# Nanobody substitutions at an interface with 5-hydroxyisourate hydrolase

## The starting interface

The starting design is a 125-residue nanobody (VHH) that sits against bacterial 5-hydroxyisourate hydrolase using all three of its complementarity-determining regions (CDRs). All structures and binding effects here are computed and, however plausible, have not been measured.

Target sequence: MTHLTTHVLDSVCGEPAAGIAVTLAAAATPLAHGATDSDGRLALGPDRLEPGEYSLTFRTGDYFAARGTASFHPSVTVTFTVDDSGRHLHVPLLLSPFAYSTYRGS

Starting binder sequence: EVQLVESGGGVVQPGGSLRLSCAASGFTGRVIVMYWYRQAAGIERELIAYILINGYKEYVDSVKGRFTISRDNSENTMYLQMNSLRAEDTGLYYCARLTVTYDDDGYDEKIYKHWGQGTLVTVSS

Folding the sequences together gives this model.
């Protein structure tokens, strides 16, 4: 069971955004790479992350370009903190061509 | 019981204004996107505006500058202010809402999309 999961939704219709390349990094050091599945989901990285600051970078511009949609952000980077609790982290992304938002899972 | 109920539709002359409301009840998850759609006769339902949880609003080109989406978070109500109405704005207007729920650990994410029944807007002289 990986420590970190994400879910990317295309907010226009509330549909999953499949095939988005995602990189997990600690500071500037990449730790893992993957792409969202057909349901827009990805489990990424090891079962346990050491406490510290991390980032997820989503290649969102490539997603829109492949669909012929003009967009503003070539990528989206979300930074977050891992504490020493060992609790699973879910870092979702709501994606629009000219905007995005993220929210903490409960 | 989850419900979305639109109101405020009616008959209006070109150049007129209407304010639509969408009242939500029975929701247990967190709302993350709210939408307005419209459907003209014989055409598929089209998205016309949405608002994200961070307050960002987007509109299709045909309504930009004329329509404004807004919400009252404490009252679970969303609005669509429609100004400078045109004959082509005639149609059935639906609100929709995307919500998310999680288990205690945040692992089991569930996404739901809910629709209202629609309110009719007719723009004619």
């Amino acid at each position: 069971m990986t420590h970190l999961t994400t879910h990317v939704l295309d907010s226009v219709c509330g549909e999953p955004a499949a095939g988005i390349a995602v990189t997990l990094a600690a500071a500037a050091t990449p730790l893992a790479h993957g792409a969202t599945d057909s349901d827009g989901r990805l489990a990424l990285g090891p079962d346990r992350l050491e406490p510290g600051e991390y980032s997820l970078t989503f290649r969102t511009g490539d997603y829109f370009a492949a669909r012929g949609t003009a967009s503003f952000h070539p990528s989206v980077t979300v930074t977050f903190t891992v504490d020493d609790s060992g609790r699973h982290l879910h870092v979702p992304l709501l994606l629009s061509p000219f905007a995005y938002s993220t929210y903490r899972g409960s | 019981e989850v419900q979305l109920v639109e109101s405020g539709g009616g008959v209006v002359q070109p150049g007129g204004s209407l304010r639509l409301s969408c009242a939500a009840s029975g929701f247990t998850g967190r709302v993350i996107v709210m939408y307005w759609y419209r459907q003209a006769a014989g055409i598929e339902r089209e998205l016309i505006a949405y608002i994200l949880i961070n307050g960002y609003k987007e509109y299709v080109d045909s309504v930009k500058g004329r329509f404004t989406i807004s919400r009252d978070n404490s009252e679970n109500t969303m609005y669509l202010q429609m100004n400078s109405l045109r004959a082509e704005d005639t149609g059935l207007y639906y609100c929709a809402r995307l919500t998310v729920t999680y288990d205690d650990d945040g692992y089991d994410e569930k996404i739901y999309k809910h629709w209202g029944q629609g309110t009719l807007v007719t723009v004619s002289s």

Numbering is sequential along each chain, with no antibody scheme applied. In CDR1, binder Ile32 and Val33 rest against target Leu94, while binder Tyr35 hydrogen-bonds to the backbone of target Ser11 and Gly14. CDR2 lies along the target between Ser96 and Tyr103. CDR3 reaches target His7, His88 and His90 and the target's C-terminal tail. Each candidate is built from and compared with the incumbent, the best design up to that point.

## CDR3 and CDR1 contacts

Y102F/I111V outperforms the starting design in silico and becomes the incumbent. Binder Tyr102 lies against target His90, Gly105 and Ser106, whereas Phe102, lacking the hydroxyl, meets Tyr103, Arg104 and Gly105. The smaller binder Val111 keeps the contact with target Leu9. Nearby, binder Glu109 gains a hydrogen bond to target Tyr103 and loses its salt bridge with Arg41. CDR3 may fit the tail better, but neither substitution can be credited alone.

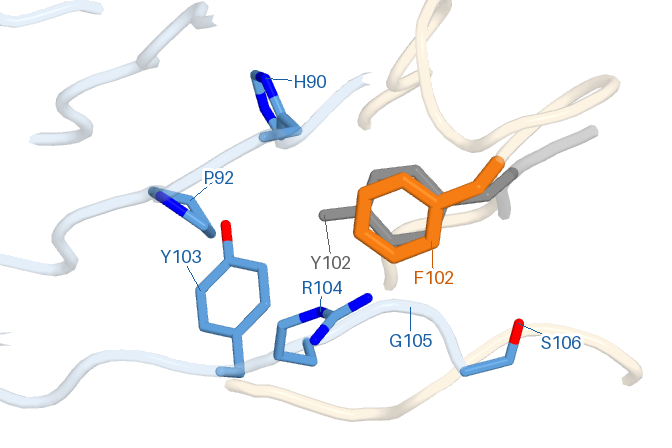
Y102F is shown with the old side chain in gray, the new one in orange, and target residues including His90, Tyr103 and Gly105 in blue. Only one of the repeated predictions is pictured each time, with dashes for its possible hydrogen bonds; some don't hold up in repeat predictions, and the text doesn't count them.

V33Q is predicted to destabilize the complex severely. Binder Val33 in CDR1 contacts Leu94 on a target strand, and the glutamine variant cannot be placed reliably. A longer, polar side chain probably suits this hydrophobic spot poorly, since burying an amide is costly without hydrogen-bond partners.

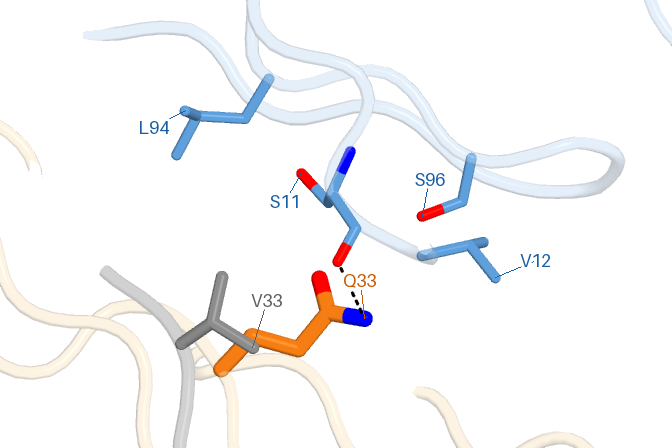
V33Q is shown beside target Ser11, Val12, Leu94 and Ser96.

Y107H/E109Q scores about level with the incumbent and is not adopted. Binder His107 stays against target His88, as the tyrosine does, and adds a backbone hydrogen bond to it. Binder Gln109 retains glutamate's hydrogen bonds to target His7, Tyr103 and Arg41 but loses the one to His90. Binder Asp108 gains a salt bridge with target Arg41, while binder Phe102 leaves Arg104. These changes may cancel, and the charge at binder position 109 appears dispensable in this pairing.

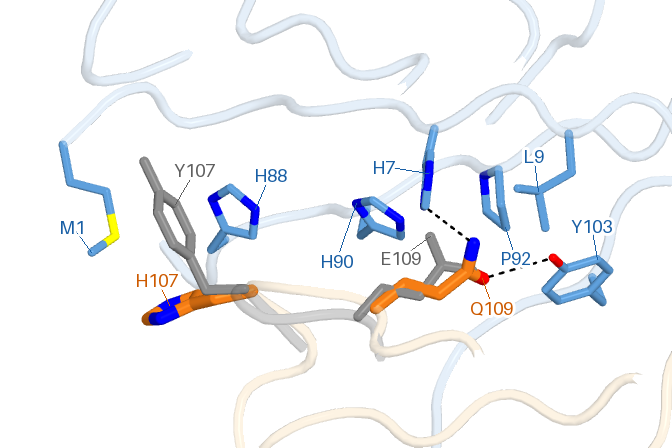
Y107H/E109Q is shown with target His7, His88, His90 and Tyr103.

The predicted effect of R30Q/E109Y is negative. In the incumbent, binder Arg30 hydrogen-bonds to the backbone of target Arg104, and binder Glu109 bonds to target His7, His90 and Tyr103. A bulky ring may not fit that polar site, although the variant's placement is uncertain and the loss of arginine could also contribute.

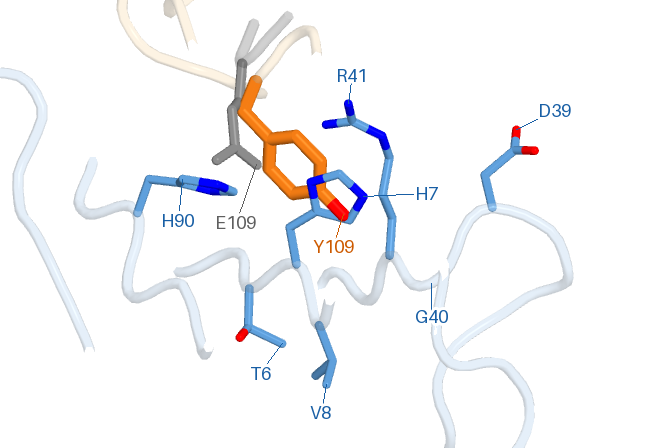
E109Y is shown near target His7, Arg41 and His90, with the variant laid onto the incumbent's pose.

R30Y/F102T/V111N scores far below the incumbent. It alters the binder residues that meet the target's Arg104 backbone, the tail from Tyr103 to Gly105, and Leu9, and no dependable arrangement emerges. Trading phenylalanine and valine for polar residues plausibly costs hydrophobic contact, but the three effects cannot be separated.

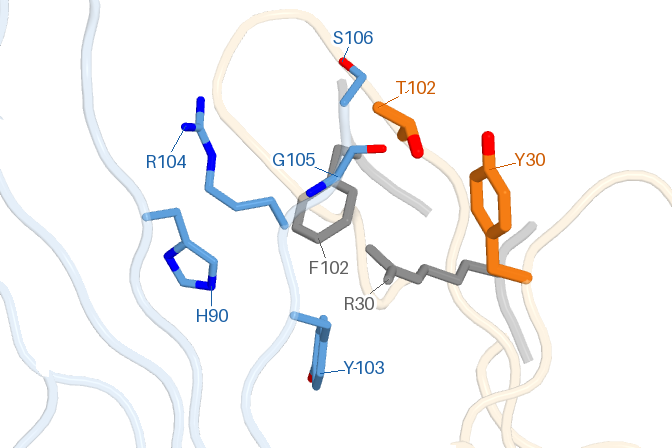
R30Y/F102T is overlaid on the incumbent's pose beside target His90 and Tyr103 through Ser106.

## Contacts across the three binder loops

N54L/G106N underperforms in silico. Binder Asn54 in CDR2 hydrogen-bonds to the backbone of target Tyr100, which a leucine side chain cannot do. Binder Gly106 only grazes target His88 and His90, but glycine may permit a CDR3 conformation that larger residues resist. Either change could be responsible, and the modelled complex is too uncertain to decide between them.

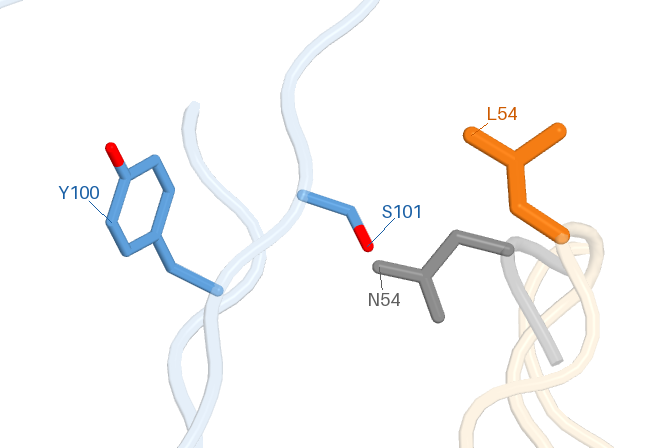
N54L is shown next to target Tyr100 and Ser101.

R30G/Y107Q/E109S is predicted to destabilize the complex. The binder gives up the arginine that bonds to target Arg104, the ring that lies against His88, and the glutamate that spans His7, His90 and Tyr103. Serine is probably too short to reach the same partners, though the new contacts cannot be established and no single cause stands out.

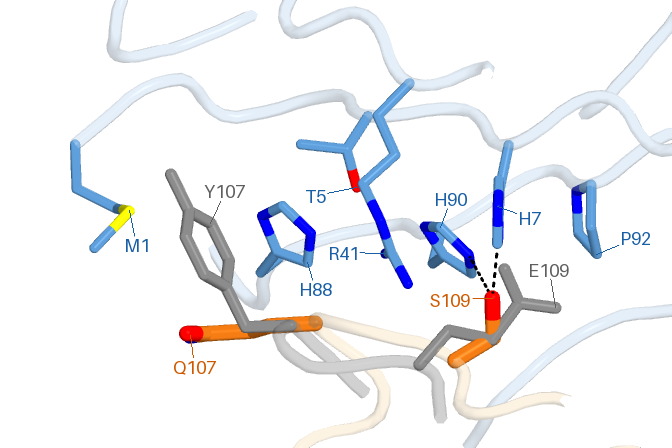
Y107Q/E109S is shown among target His7, Arg41, His88 and His90.

For V33A/V111I, the predicted effect is strongly negative. The two binder valines contact target Leu94 and Leu9, respectively, and the variant has no well-defined binding mode. Isoleucine at 111 already meets target Leu9 in the starting design, so suspicion falls more on binder Ala33, which may be too small to cover Leu94. The paired change leaves this unproven.

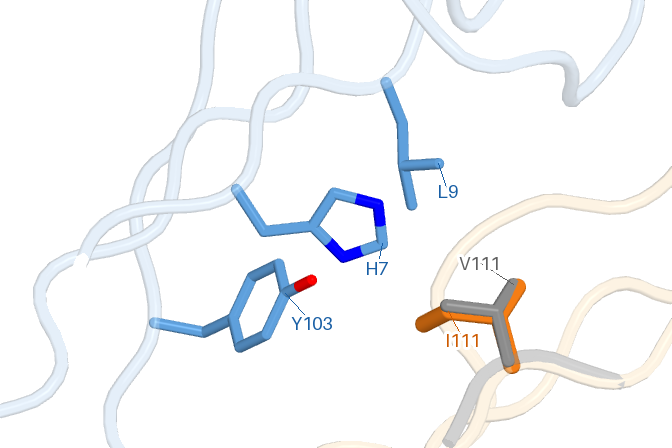
V111I is shown with target His7, Leu9 and Tyr103.

## Target loops and the neighboring histidines

Y35F/F102Y underperforms by a wide margin in silico. It removes the binder hydroxyl that bonds to the backbone of target Ser11 and Gly14, and returns binder position 102 to its starting tyrosine. The resulting geometry is unreliable. Lost hydrogen bonding at position 35 is a reasonable explanation, although the reversion may add to the cost.

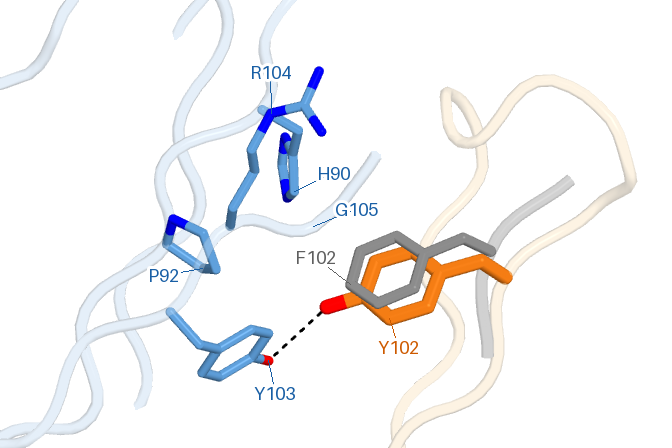
F102Y is shown beside target His90, Pro92 and Tyr103 through Gly105.

E109Y/V111Q scores below the incumbent. A large aromatic residue replaces the binder glutamate at target His7 and His90, and an amide replaces the valine at target Leu9. Both look chemically mismatched to their sites, but without a trustworthy model of the complex, their shares of the loss are unknown.

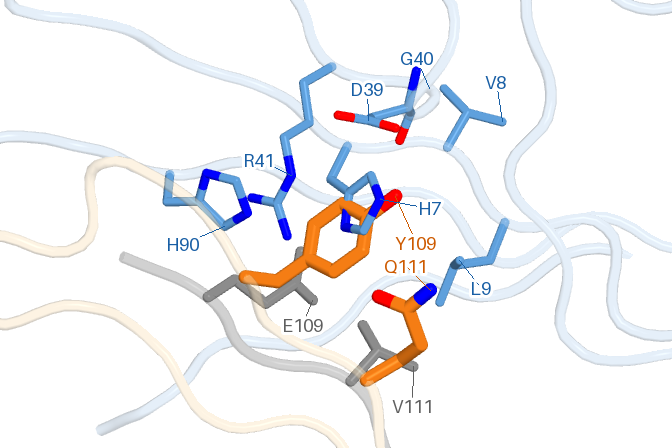
E109Y/V111Q is superimposed on the incumbent's pose near target His7, Leu9, Arg41 and His90.

The predicted effect of F102S is roughly neutral, and the incumbent stays. Binder Phe102 lies along target Tyr103, Arg104 and Gly105, while serine merely brushes Gly105 and Ser106. Binder Glu109 also loses its packing against target His7 and its hydrogen bond to His90. In return, binder Gly106 forms a backbone hydrogen bond to target His88, and binder Asp108 a salt bridge with Arg41. CDR3 seems able to compensate for the missing ring.

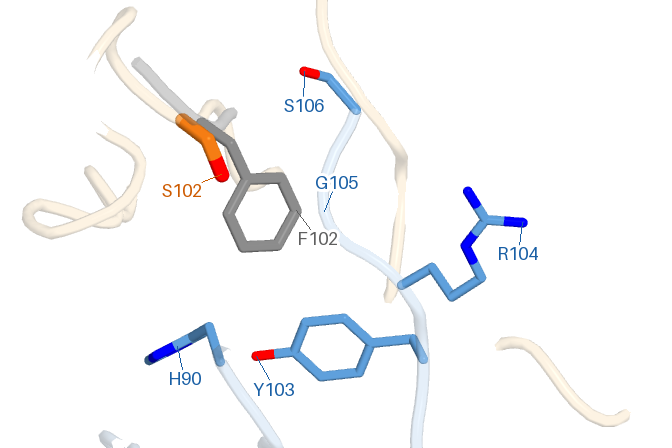
F102S is shown with target His90 and Tyr103 through Ser106.

Y35L is predicted to destabilize the complex greatly. Leucine cannot reproduce the hydrogen bonds from binder Tyr35 to the backbone of target Ser11 and Gly14, and the variant finds no convincing position on the target. As a lone substitution, it ties the loss to position 35 and suggests that hydrophobic bulk is insufficient there.

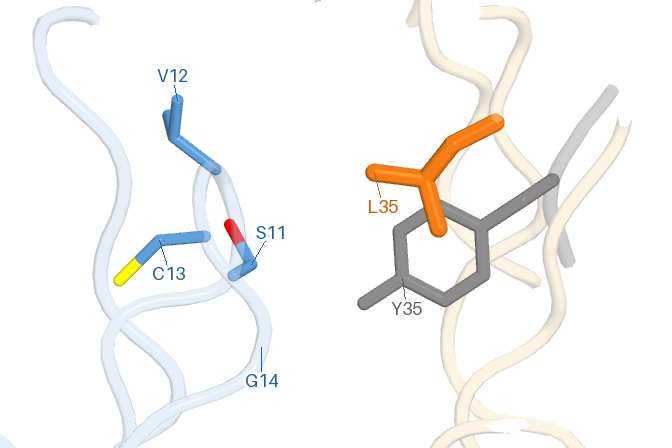
Y35L is shown facing target Ser11, Val12, Cys13 and Gly14.

## The surface around target Leu94 and Tyr103

L52I scores above the incumbent and is carried forward. In CDR2, binder Leu52 makes only glancing contact with target Ser11, Leu94, Ser96 and Ala99, whereas Ile52 settles against Leu94. The two side chains are isomers, so the gain probably reflects shape, with branching nearer the backbone fitting this strand better. The improvement comes even though binder Val100 loses contact with target Tyr103, and binder Phe102 with target Arg104.

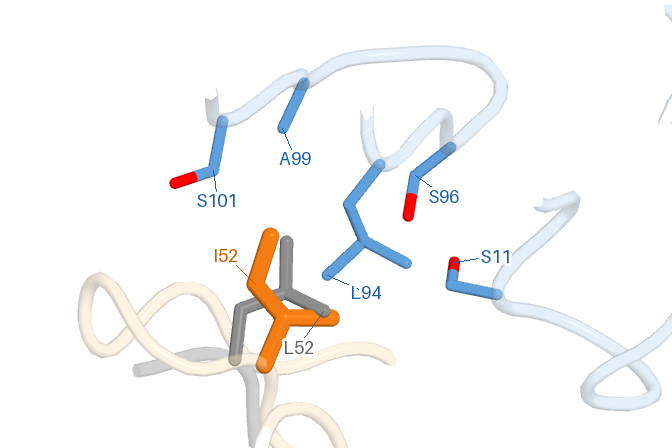
L52I is shown with target Ser11, Leu94, Ser96 and Ala99.

R30K/I32L/I53L is predicted to stabilize the complex and becomes the incumbent. Binder Lys30 rests against target Tyr103, replacing arginine's hydrogen bond to the Arg104 backbone. Binder Leu32 keeps the contact with target Tyr103 but gives up Leu94. Binder Ile53 only skims target Leu94 and Ser101, while Leu53 sits against Ser101 and Tyr103. Binder Glu109 also gains packing with that tyrosine. Fuller enclosure of target Tyr103 may explain the gain, which belongs to the substitutions as a group.

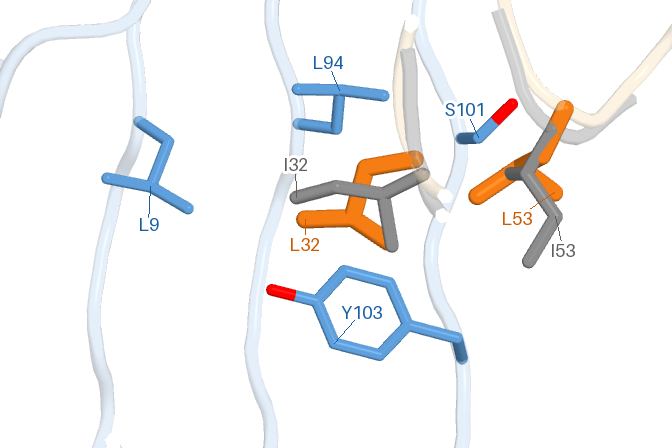
I32L/I53L is shown among target Leu9, Leu94, Ser101 and Tyr103.

F102Q/Y107T underperforms in silico. In the incumbent, binder Phe102 contacts target His90 and Tyr103 through Gly105, and binder Tyr107 contacts target Thr5 and His88. The glutamine retains only Gly105, adding a hydrogen bond to its backbone, and the threonine retains only His88. Binder Tyr35 also loses packing against target Ser11. Reduced coverage may be the cause, but the neutral F102S result cautions against blaming the loss of phenylalanine alone.

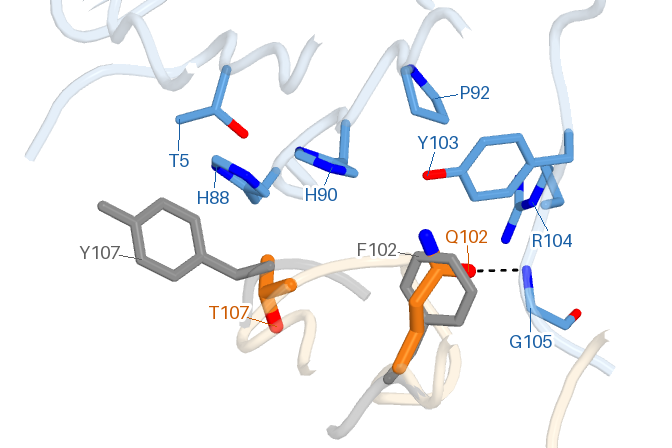
F102Q/Y107T is shown with target Thr5, His88, His90 and Gly105.

I52Y/L98H has a strongly negative predicted effect. Binder Ile52 meets target Leu94, and binder Leu98 in CDR3 lies over target Gly14. Tyrosine may crowd the first site, and histidine may be too polar for the second. Both readings are tentative because the variant's orientation on the target is unresolved.

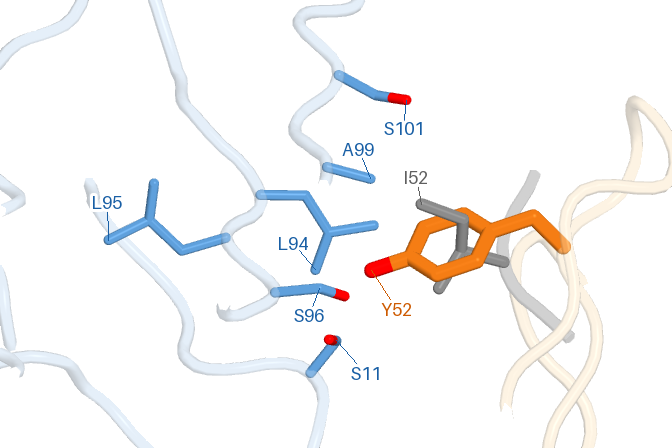
I52Y is laid onto the incumbent's pose beside target Ser11, Leu94, Ser96 and Ser101.

## The target loop from Ser11 to Gly14

Y35A scores below the incumbent. Binder Tyr35 leans on target Ser11 and bonds to the backbone of Ser11 and Gly14, whereas alanine makes no lasting contact with the target. Together with Y35L, this suggests that the site depends on tyrosine's reach and hydroxyl. The contacts do not explain why alanine costs less than leucine, and the two are compared with different incumbents.

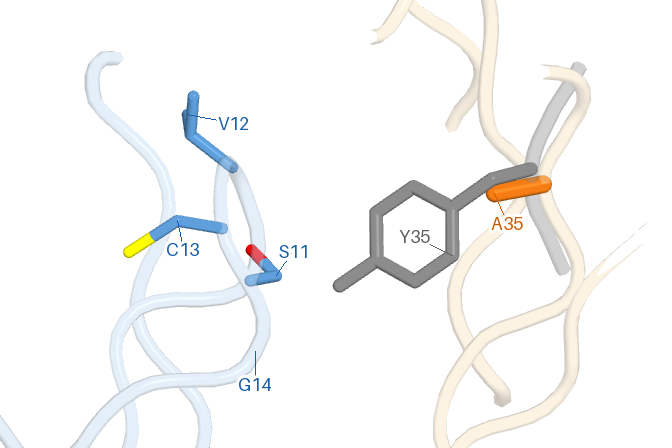
Y35A is shown opposite target Ser11 through Gly14.

Y35R/N54T/E109R is predicted to destabilize the complex sharply. It replaces a hydrogen-bonding binder residue in each CDR, affecting links to the target's Ser11 and Gly14 backbone, its Tyr100 backbone, and the His7, His90 and Tyr103 cluster. Arginine at binder position 109 also brings positive charge near target Arg41. Lost bonds and repulsion are both plausible, but no reliable structure is available to distinguish them.

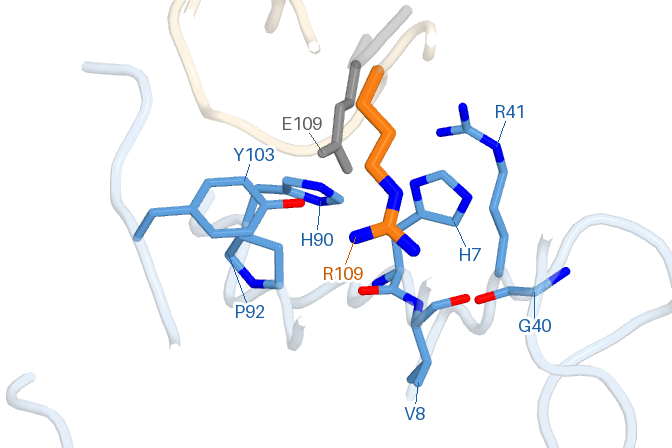
E109R is overlaid on the incumbent's pose near target His7, Arg41, His90 and Tyr103.

## The complete interface

The best design overall carries R30K/I32L/L52I/I53L/Y102F/I111V. It scores far above the starting design, and its interface is predicted with moderate confidence.

Final binder sequence: EVQLVESGGGVVQPGGSLRLSCAASGFTGKVLVMYWYRQAAGIERELIAYIILNGYKEYVDSVKGRFTISRDNSENTMYLQMNSLRAEDTGLYYCARLTVTFDDDGYDEKVYKHWGQGTLVTVSS

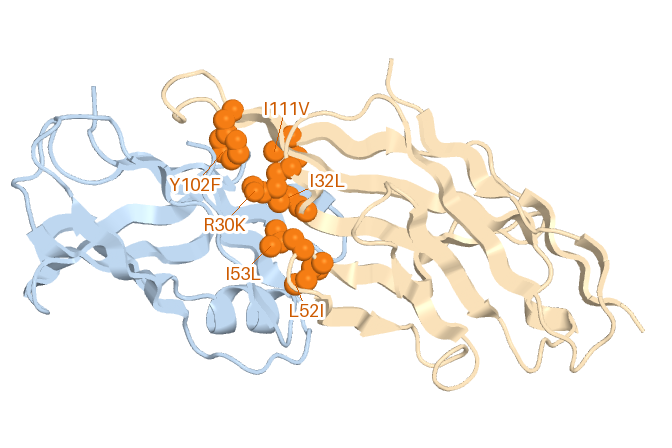
The final complex is shown with the target in pale blue, the binder in pale orange, and side chains that differ from the start as orange spheres.

The predictions favor a binder that covers target Leu94 and Tyr103 with well-fitted aliphatic side chains and hydrogen-bonds to the surrounding backbone. Single substitutions give the clearest support to binder Val33 and Ile52 against target Leu94, and to binder Tyr35 at the Ser11 to Gly14 loop. Binder Lys30, Leu32 and Leu53 are favored as a set around target Tyr103.

Combined substitutions give weaker support to binder Asn54 at the target Tyr100 backbone, and to nonpolar binder Leu98 and Val111 at target Gly14 and Leu9. They also point to glutamate or glutamine at binder position 109, beside target His7 and His90, and to a ring at position 107, against target His88. Binder position 102 is more permissive, accepting serine as well as phenylalanine. The predictions disfavor replacing binder Tyr35 or placing a long polar residue at 33 and, less certainly, alanine at 33, a bulky ring at 52, polar residues at 111, and short, aromatic or positively charged residues at 109.